# Substitutions in a minibinder against an SMI1/KNR4 family protein

The target is an SMI1/KNR4 family protein from Pseudomonadota.

Target sequence: MYRPEANAHDPESLPDRLAREDSSLLAAQGLPRDAAPFLSFYAYSQTEIESRVQNVGLPESYFPLGHNGSGDVVAIDMDSRHVIYFNHDRYNGRVFINSSLPQFAETLCIYQEHLTKEAMADCLDAIATIDSRAVDLGSMWPSRVATSRARIIAASPEGIGARSVAGFSAG

Starting binder: SEIEEPAAIELRAFQFSLELKKKVKEAKKKGATKEELIELAKKELKKAIEEDPALELFQPDILNSFLIFIERQ

Co-folded model of the target and the binder:
């Protein structure tokens, strides 16, 4: 039966260093090709993996999954099973995402659901239920949820339709 | 301070990003060059923001996601 799971991995392409549960998820379902918040995932070829090791300096203990909207590599640390990204604006400093790939996949669903229902105020509590470390300060999810919740002050007190209000300089 | 629905705006922006990638794939099948695909994407994004100004809040995310996407096409 054909299933439109865009990113299922070839089981033979997955390294033995990956935990069995993580390999099973990647081979059976994979990750969605695109997920909120502007994340993209791929079943990278061996050539593409080697390029990231050489050109981005990805340590060999990491298995790349994809990237965020800024192009930061999202990867599994195969030794700890942590899902992390490398923040290129901070000398590829590691930013924690989730404790494991299954928890990361579930968190993507939680985020999408709360985004769709406009229930972002409850999103971090829901994430914490499945992965309490994912909501620690400095992890990715608190900052992404905060961005989705930030108050957007679209206009000054003079009104929204006055983006170019001449009176703004009267003070 | 009337506009306080950033989650709804983010969802619309993400959905537009997906539709943009789909449209670009179709144009590539018809022989568009990478430069033409980038111009198509910028034109579509400009039009989308004119019709839905709130999307401007996520314009960098949409553009960056697209530019990374196009490198693999």
């Amino acid at each position: 039966m054909y299933r439109p799971e865009a990113n299922a991995h070839d089981p033979e392409s997955l390294p033995d260093r990956l935990a069995r549960e993580d390999s099973s998820l990647l081979a059976a379902q994979g990750l969605p090709r695109d997920a909120a918040p502007f994340l993209s995932f791929y079943a990278y070829s061996q050539t593409e993996i080697e390029s990231r090791v050489q050109n981005v300096g990805l340590p060999e203990s990491y298995f790349p999954l994809g990237h965020n909207g800024s192009g930061d590599v999202v990867a599994i640390d195969m030794d700890s099973r942590h899902v992390i990204y490398f923040n290129h604006d901070r000398y590829n400093g590691r930013v924690f995402i989730n404790s494991s790939l299954p928890q990361f996949a579930e968190t993507l669903c939680i985020y999408q659901e709360h985004l769709t229902k406009e229930a972002m105020a409850d999103c971090l509590d829901a994430i914490a239920t499945i992965d309490s470390r994912a909501v620690d300060l400095g992890s990715m999810w608190p900052s992404r949820v905060a961005t989705s919740r930030a108050r957007i002050i679209a206009a000054s007190p003079e009104g929204i339709g006055a983006r170019s209000v001449a009176g703004f300089s009267a003070g | 301070s009337e506009i306080e629905e950033p989650a709804a705006i983010e969802l619309r922006a993400f959905q537009f990003s997906l539709e943009l990638k789909k449209k670009v794939k179709e144009a590539k099948k018809k022989g568009a060059t990478k430069e033409e695909l980038i111009e198509l994407a910028k034109k579509e994004l400009k039009k989308a923001i004119e019709e839905d100004p709130a999307l401007e809040l996520f314009q960098p995310d949409i553009l960056n996601s697209f530019l990374i996407f196009i490198e693999r096409q």

Every structure and outcome described here comes from computed predictions rather than from measurement.

Mutant 1. In this binder, p.Ser17Ile/p.Lys21Ser is predicted to reduce binding sharply. Both positions lie in the binder's first helix, where Ser17 only grazes target Phe38 and Lys21 forms a salt bridge with target Asp34. Serine is too short and lacks the charge to replace that bridge, although the bulkier isoleucine may also contribute. The mutant cannot be placed reliably on the target, so the starting design remains the parent.

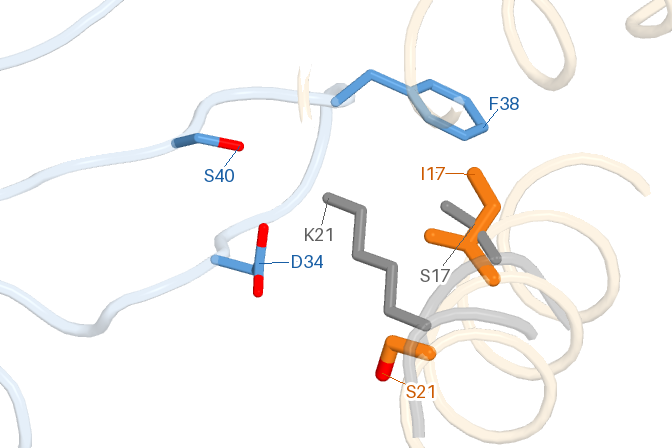
The p.Ser17Ile/p.Lys21Ser mutant is overlaid on the parent's pose near target Asp34, Phe38 and Ser40, with old side chains gray, new ones orange and target residues blue. Only one of the repeated predictions is pictured each time, with dashes for its possible hydrogen bonds; the discussion ignores those that don't recur across predictions.

Mutant 2. With p.Ala8Arg/p.Phe14Val, affinity for the target will probably decrease steeply. In the parent's first helix, Ala8 rests against target Glu118, while the Phe14 ring covers a target loop at Asp34, Ala35, Ala36 and Phe38. Valine is hydrophobic but probably too small to span that surface, and any attraction between arginine and Glu118 fails to rescue the pair. No dependable complex emerges, and the parent stays.

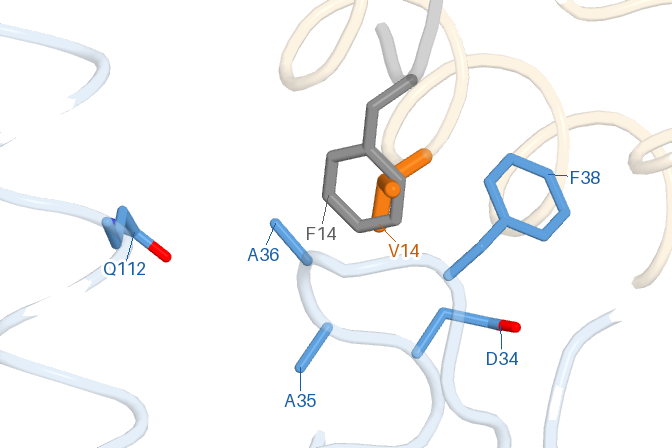
The p.Phe14Val substitution is shown with target Asp34, Ala35, Ala36 and Phe38.

Mutant 3. The binder bearing p.Leu18Phe/p.Phe58Lys is predicted to engage the target far less tightly than the parent does. Leu18, in the first helix, lies against target Asp34, and Phe58, in the third, meets target Phe38. A larger ring might crowd the former site, while lysine trades an aromatic contact for a charge at the latter. With the binding mode now uncertain, these effects cannot be separated, and both substitutions are dropped.

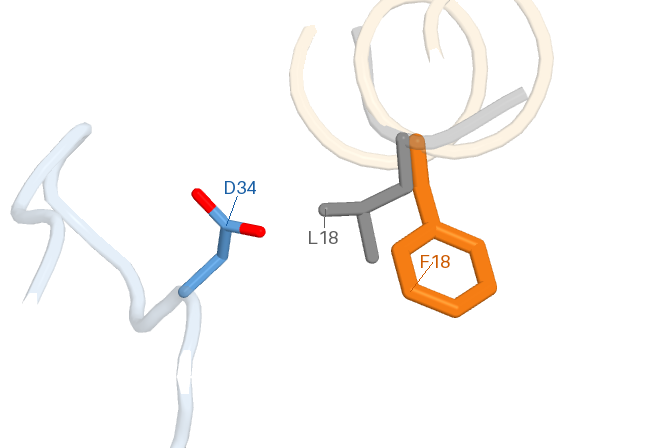
The p.Leu18Phe substitution is superimposed on the parent's pose beside target Asp34.

Mutant 4. Predicted binding after p.Pro6Val/p.Leu11Lys/p.Pro60Ser is stronger. Binder Lys11 keeps leucine's packing against target Leu115 and Thr116 and adds a hydrogen bond to the Thr116 backbone, a plausible benefit of a long hydrocarbon stem with a polar tip. Binder Pro6 sat against target Ser148 and Ile152, whereas valine only brushes Ala150. In the third helix, Ser60 comes lightly against target Gly69, where proline made no lasting contact.

The binder also shifts, bringing its Ile3 onto target Met120 and breaking the hydrogen bond from its Glu10 to target Ser148. No single substitution can take the credit, and all three pass into the new parent.

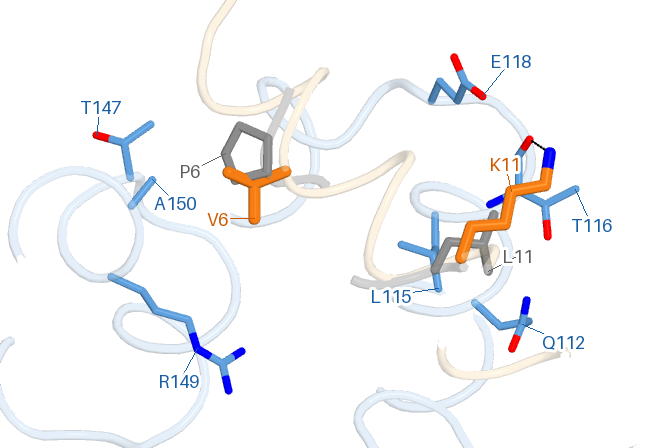
The p.Pro6Val and p.Leu11Lys substitutions are shown with target Leu115, Thr116, Glu118 and Ala150.

Mutant 5. If the binder undergoes p.Leu18Val/p.Glu56Lys, its complex with the target is expected to form less readily. Shortening binder residue 18 leaves only a glancing contact with target Asp34, which suggests that leucine's reach is useful. In the third helix, the charge reversal at position 56 removes a faint contact with target Ser164. The binder shifts as well, so the cause is unresolved, and the parent is kept.

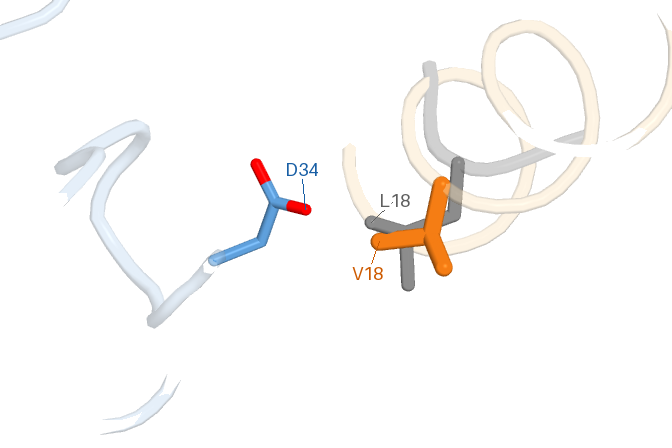
The p.Leu18Val substitution is shown beside target Asp34.

Mutant 6. When p.Lys21Thr/p.Glu56Leu is introduced into the parent, predicted binding declines severely. Threonine, like serine before it, cannot reproduce the salt bridge between binder Lys21 and target Asp34. Binder Glu56 has only a marginal contact with target Ser164 to lose, making the missing bridge the likelier explanation. The mutant has no trustworthy placement and is set aside.

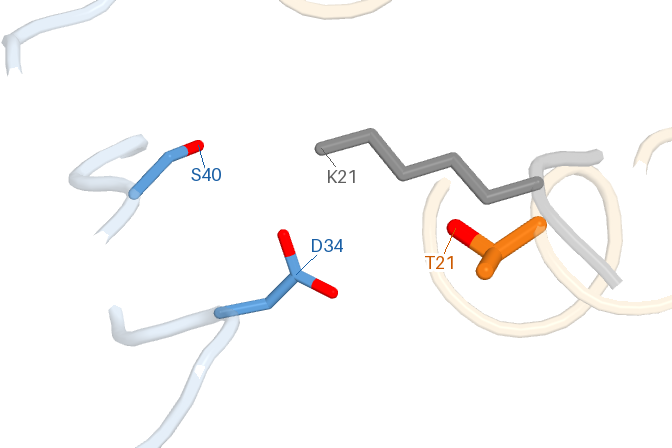
The p.Lys21Thr substitution is shown near target Asp34 and Ser40.

Mutant 7. In this binder, p.Ile3Phe/p.Ala7Tyr/p.Glu10Arg greatly reduces predicted binding. The parent's Ile3, in its short opening strand, contacts target Met120 and Thr147, and its Ala7 also meets Met120, so larger rings may crowd this area. Binder Glu10 lies against target Tyr111 and Leu115 and hydrogen-bonds to the tyrosine. Arginine replaces that acceptor with a longer, positively charged donor. The resulting complex is too uncertain to interpret, and the parent stands.

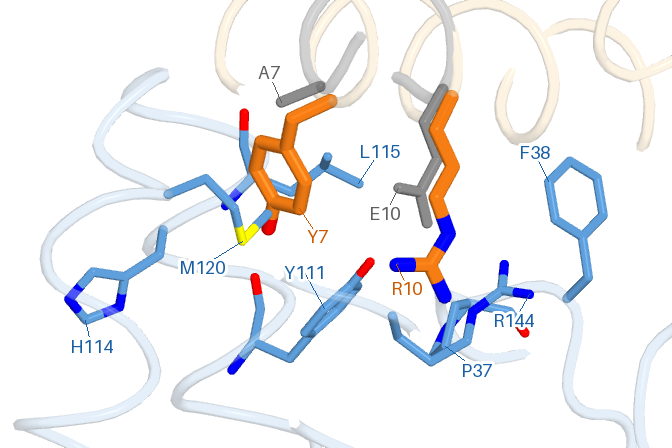
The p.Ala7Tyr and p.Glu10Arg substitutions are overlaid on the parent's pose near target Tyr111, Leu115 and Met120.

Mutant 8. In the event of p.Lys21Tyr/p.Glu56Pro, affinity will probably fall a long way. Tyrosine at binder position 21 has length but no positive charge to pair with target Asp34. Proline replaces the Glu56 that skims target Ser164 and could also distort the third helix. Again no reliable complex is found, and the parent stays. The repeated losses suggest that the lysine's charge matters, although it is never removed alone.

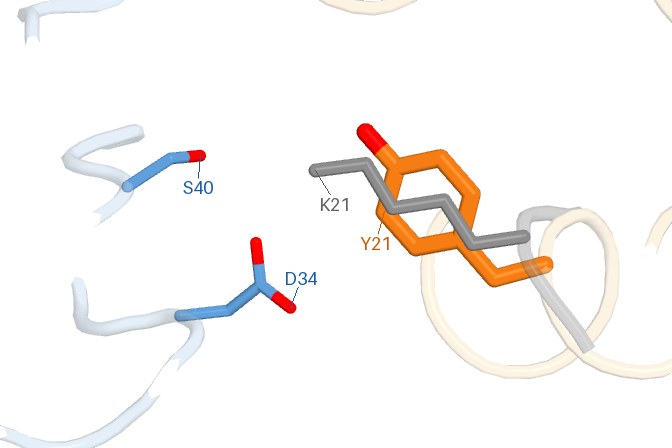
The p.Lys21Tyr substitution is superimposed on the parent's pose near target Asp34 and Ser40.

Mutant 9. The binder bearing p.Ala7Gly/p.Ser65Thr is modelled as engaging the target more tightly than the parent does. Binder Ala7 leaned on target Met120, whereas Gly7 makes a main-chain hydrogen bond with target Ser148, as alanine did in the starting design. In the third helix, Thr65 keeps serine's slight contacts with target Ser40 and Gly69 and also grazes Phe38.

The binder moves, and its Ile3 leaves target Met120 for Arg151. Binder Glu2 and Glu4 gain backbone hydrogen bonds with target Ala154 and Ile152, respectively, and binder Arg72 is no longer near the like-charged target Arg52. Glycine may allow the close approach that this strand pairing needs, but its effect is not isolated. Both substitutions enter the new parent.

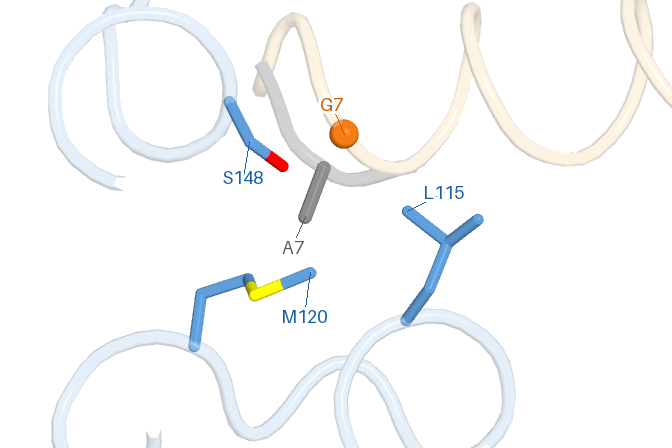
The p.Ala7Gly substitution is shown with target Leu115, Met120 and Ser148.

Mutant 10. Binding after p.Lys28Ala/p.Glu39Ala is predicted to be about the same. These binder positions, in the first and second helices, make no persistent target contact before or after the change, which probably explains the tolerance. Binder Val6 loses its packing on target Ile152 without evident cost. The parent is retained.

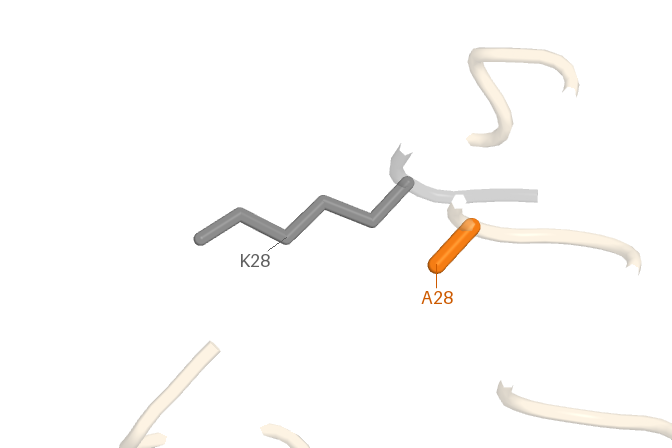
The p.Lys28Ala substitution is shown, with no target residue near enough to draw.

Mutant 11. If the binder undergoes p.Glu10Arg/p.Lys11Ser, its complex is expected to form far less readily. In the current parent, Glu10 hydrogen-bonds to both Tyr111 and Ser148 of the target, a role that arginine seems poorly suited to fill. Serine probably lacks the reach with which binder Lys11 covers target Leu115 and Thr116 and bonds to the latter's backbone. No convincing placement remains, and neither substitution is kept.

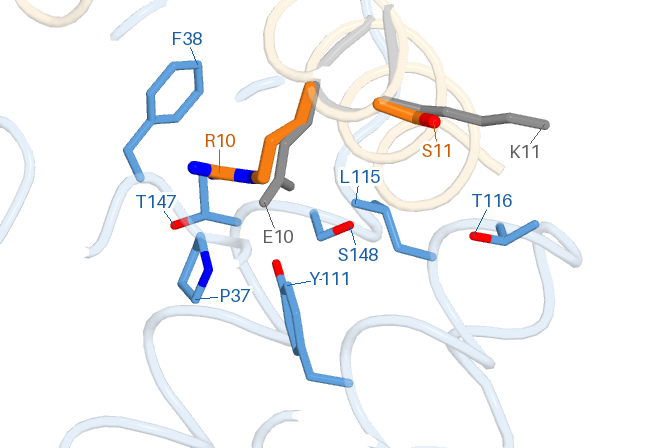
The p.Glu10Arg/p.Lys11Ser mutant is overlaid on the parent's pose near target Tyr111, Leu115, Thr116 and Ser148.

Mutant 12. When p.Asp61Glu/p.Phe66Gln is introduced into the parent, predicted binding improves. Both changes are in the binder's third helix. Glu61 preserves aspartate's charge and its contact with target Phe38, and the extra methylene apparently lets it reach target Gly69 too. Neither residue at position 66 makes a sustained target contact, and binder Ala13 loses its packing on Phe38, so the contacts only partly explain the gain. This mutant becomes the parent.

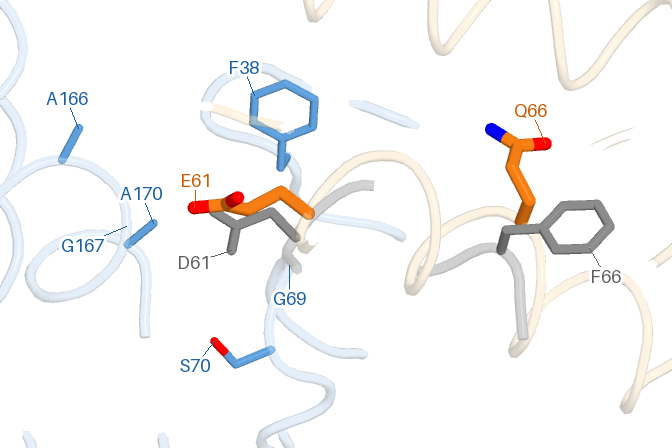
The p.Asp61Glu/p.Phe66Gln substitutions are shown with target Phe38, Gly69, Ser70 and Ala166.

Mutant 13. In this binder, p.Ile3Val/p.Glu10Phe/p.Leu57Phe is predicted to reduce binding drastically. Binder Phe10 keeps the packing against target Tyr111 and Leu115 and spreads onto Ala36, Pro37 and Phe38, but gives up glutamate's hydrogen bonds. Binder residue 3 moves from target Arg151 to Arg149, and residue 57 loses its light touch on Ile152. The backbone bonds from binder Glu2, Glu4 and Val6 to target Ala154, Ile152 and Ala150 also disappear. Added hydrophobic contact seems a poor exchange for these polar links, and the parent stays.

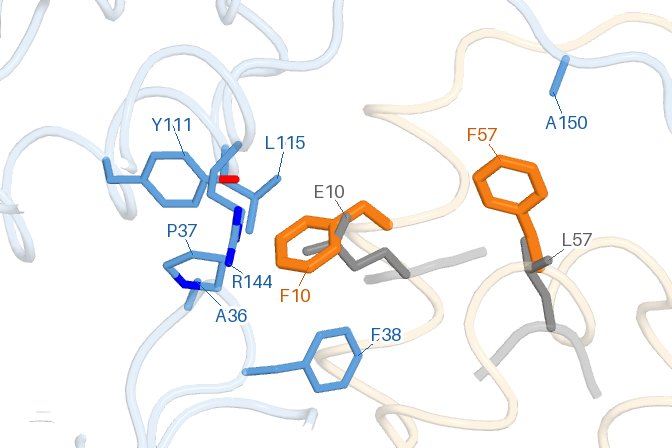
The p.Glu10Phe and p.Leu57Phe substitutions are shown with target Pro37, Phe38, Tyr111 and Leu115.

Mutant 14. With p.Phe14Asn/p.Lys22Tyr, affinity will probably decrease greatly. Binder Asn14 still meets target Phe38 but leaves Asp34, Ala35 and Ala36 uncovered. Binder Ala13 regains contact with Phe38, while Val6 loses target Ile152, Lys11 loses Leu115, and Lys25 loses a salt bridge with target Glu5. Binder position 22 has no stable target contact in either form, so the missing ring is the likelier cause, consistent with the earlier valine mutant. The parent is unchanged.

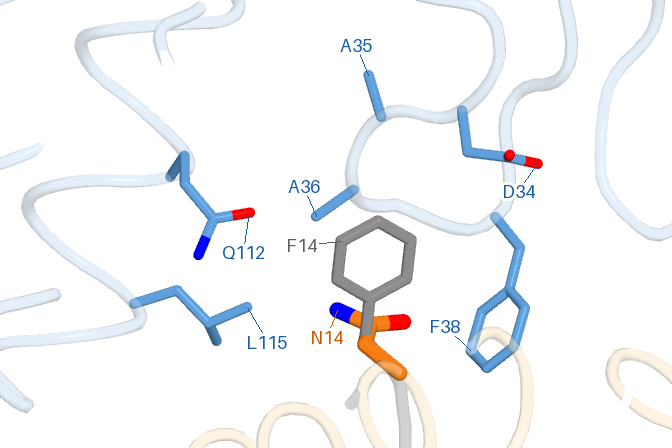
The p.Phe14Asn substitution is shown with target Asp34, Ala35, Ala36 and Phe38.

Mutant 15. The binder bearing p.Glu4Gln/p.Leu57Gln is expected to engage the target about as tightly as the parent does. Binder Gln4 loses glutamate's packing on target Ala154 but keeps the backbone hydrogen bond to Ile152, which needs no side-chain charge. Binder Gln57 grazes Ile152 just as leucine did. Both positions appear to tolerate glutamine, but the parent is kept.

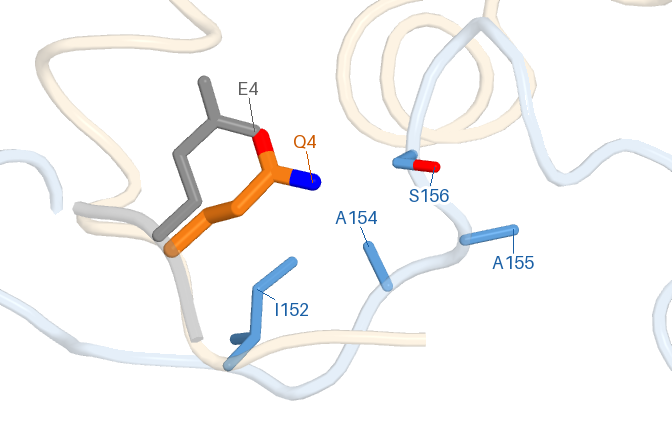
The p.Glu4Gln substitution is shown with target Ile152, Ala154 and Ala155.

The best design overall is mutant 12, which carries p.Pro6Val/p.Ala7Gly/p.Leu11Lys/p.Pro60Ser/p.Asp61Glu/p.Ser65Thr/p.Phe66Gln. It is predicted to bind far better than the starting design, and its interface is modelled with confidence.

Final binder: SEIEEVGAIEKRAFQFSLELKKKVKEAKKKGATKEELIELAKKELKKAIEEDPALELFQSEILNTQLIFIERQ

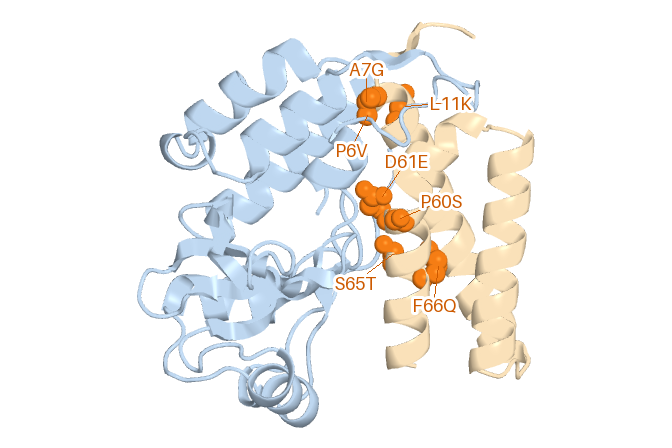
The final complex is shown with the target pale blue, the binder pale orange and side chains that differ from the start as orange spheres.

Against this target, the predictions favor a first helix with a large aromatic residue at position 14 covering the target's Asp34 to Phe38 loop, leucine at 18, and lysine at 21 pairing with target Asp34. Binder position 10 is best served by glutamate, which hydrogen-bonds to target Tyr111 and Ser148. Position 11 suits a lysine, lying along target Leu115 and Thr116 and forming a salt bridge with Glu118. Glycine at binder position 7 accompanies backbone bonding of the binder's opening residues to target Ser148, Ala150, Ile152 and Ala154. In the third helix, binder Phe58, Glu61 and Ile62 gather around target Phe38, while Arg72 pairs with target Glu48.

Since the substitutions come in groups, these preferences are inferences. The predictions argue against shrinking binder residue 14, shortening residue 11 to serine, removing the charge at 21, putting arginine or phenylalanine at 10, or adding bulk at 7, and they favor keeping the backbone pairing at the start of the chain intact.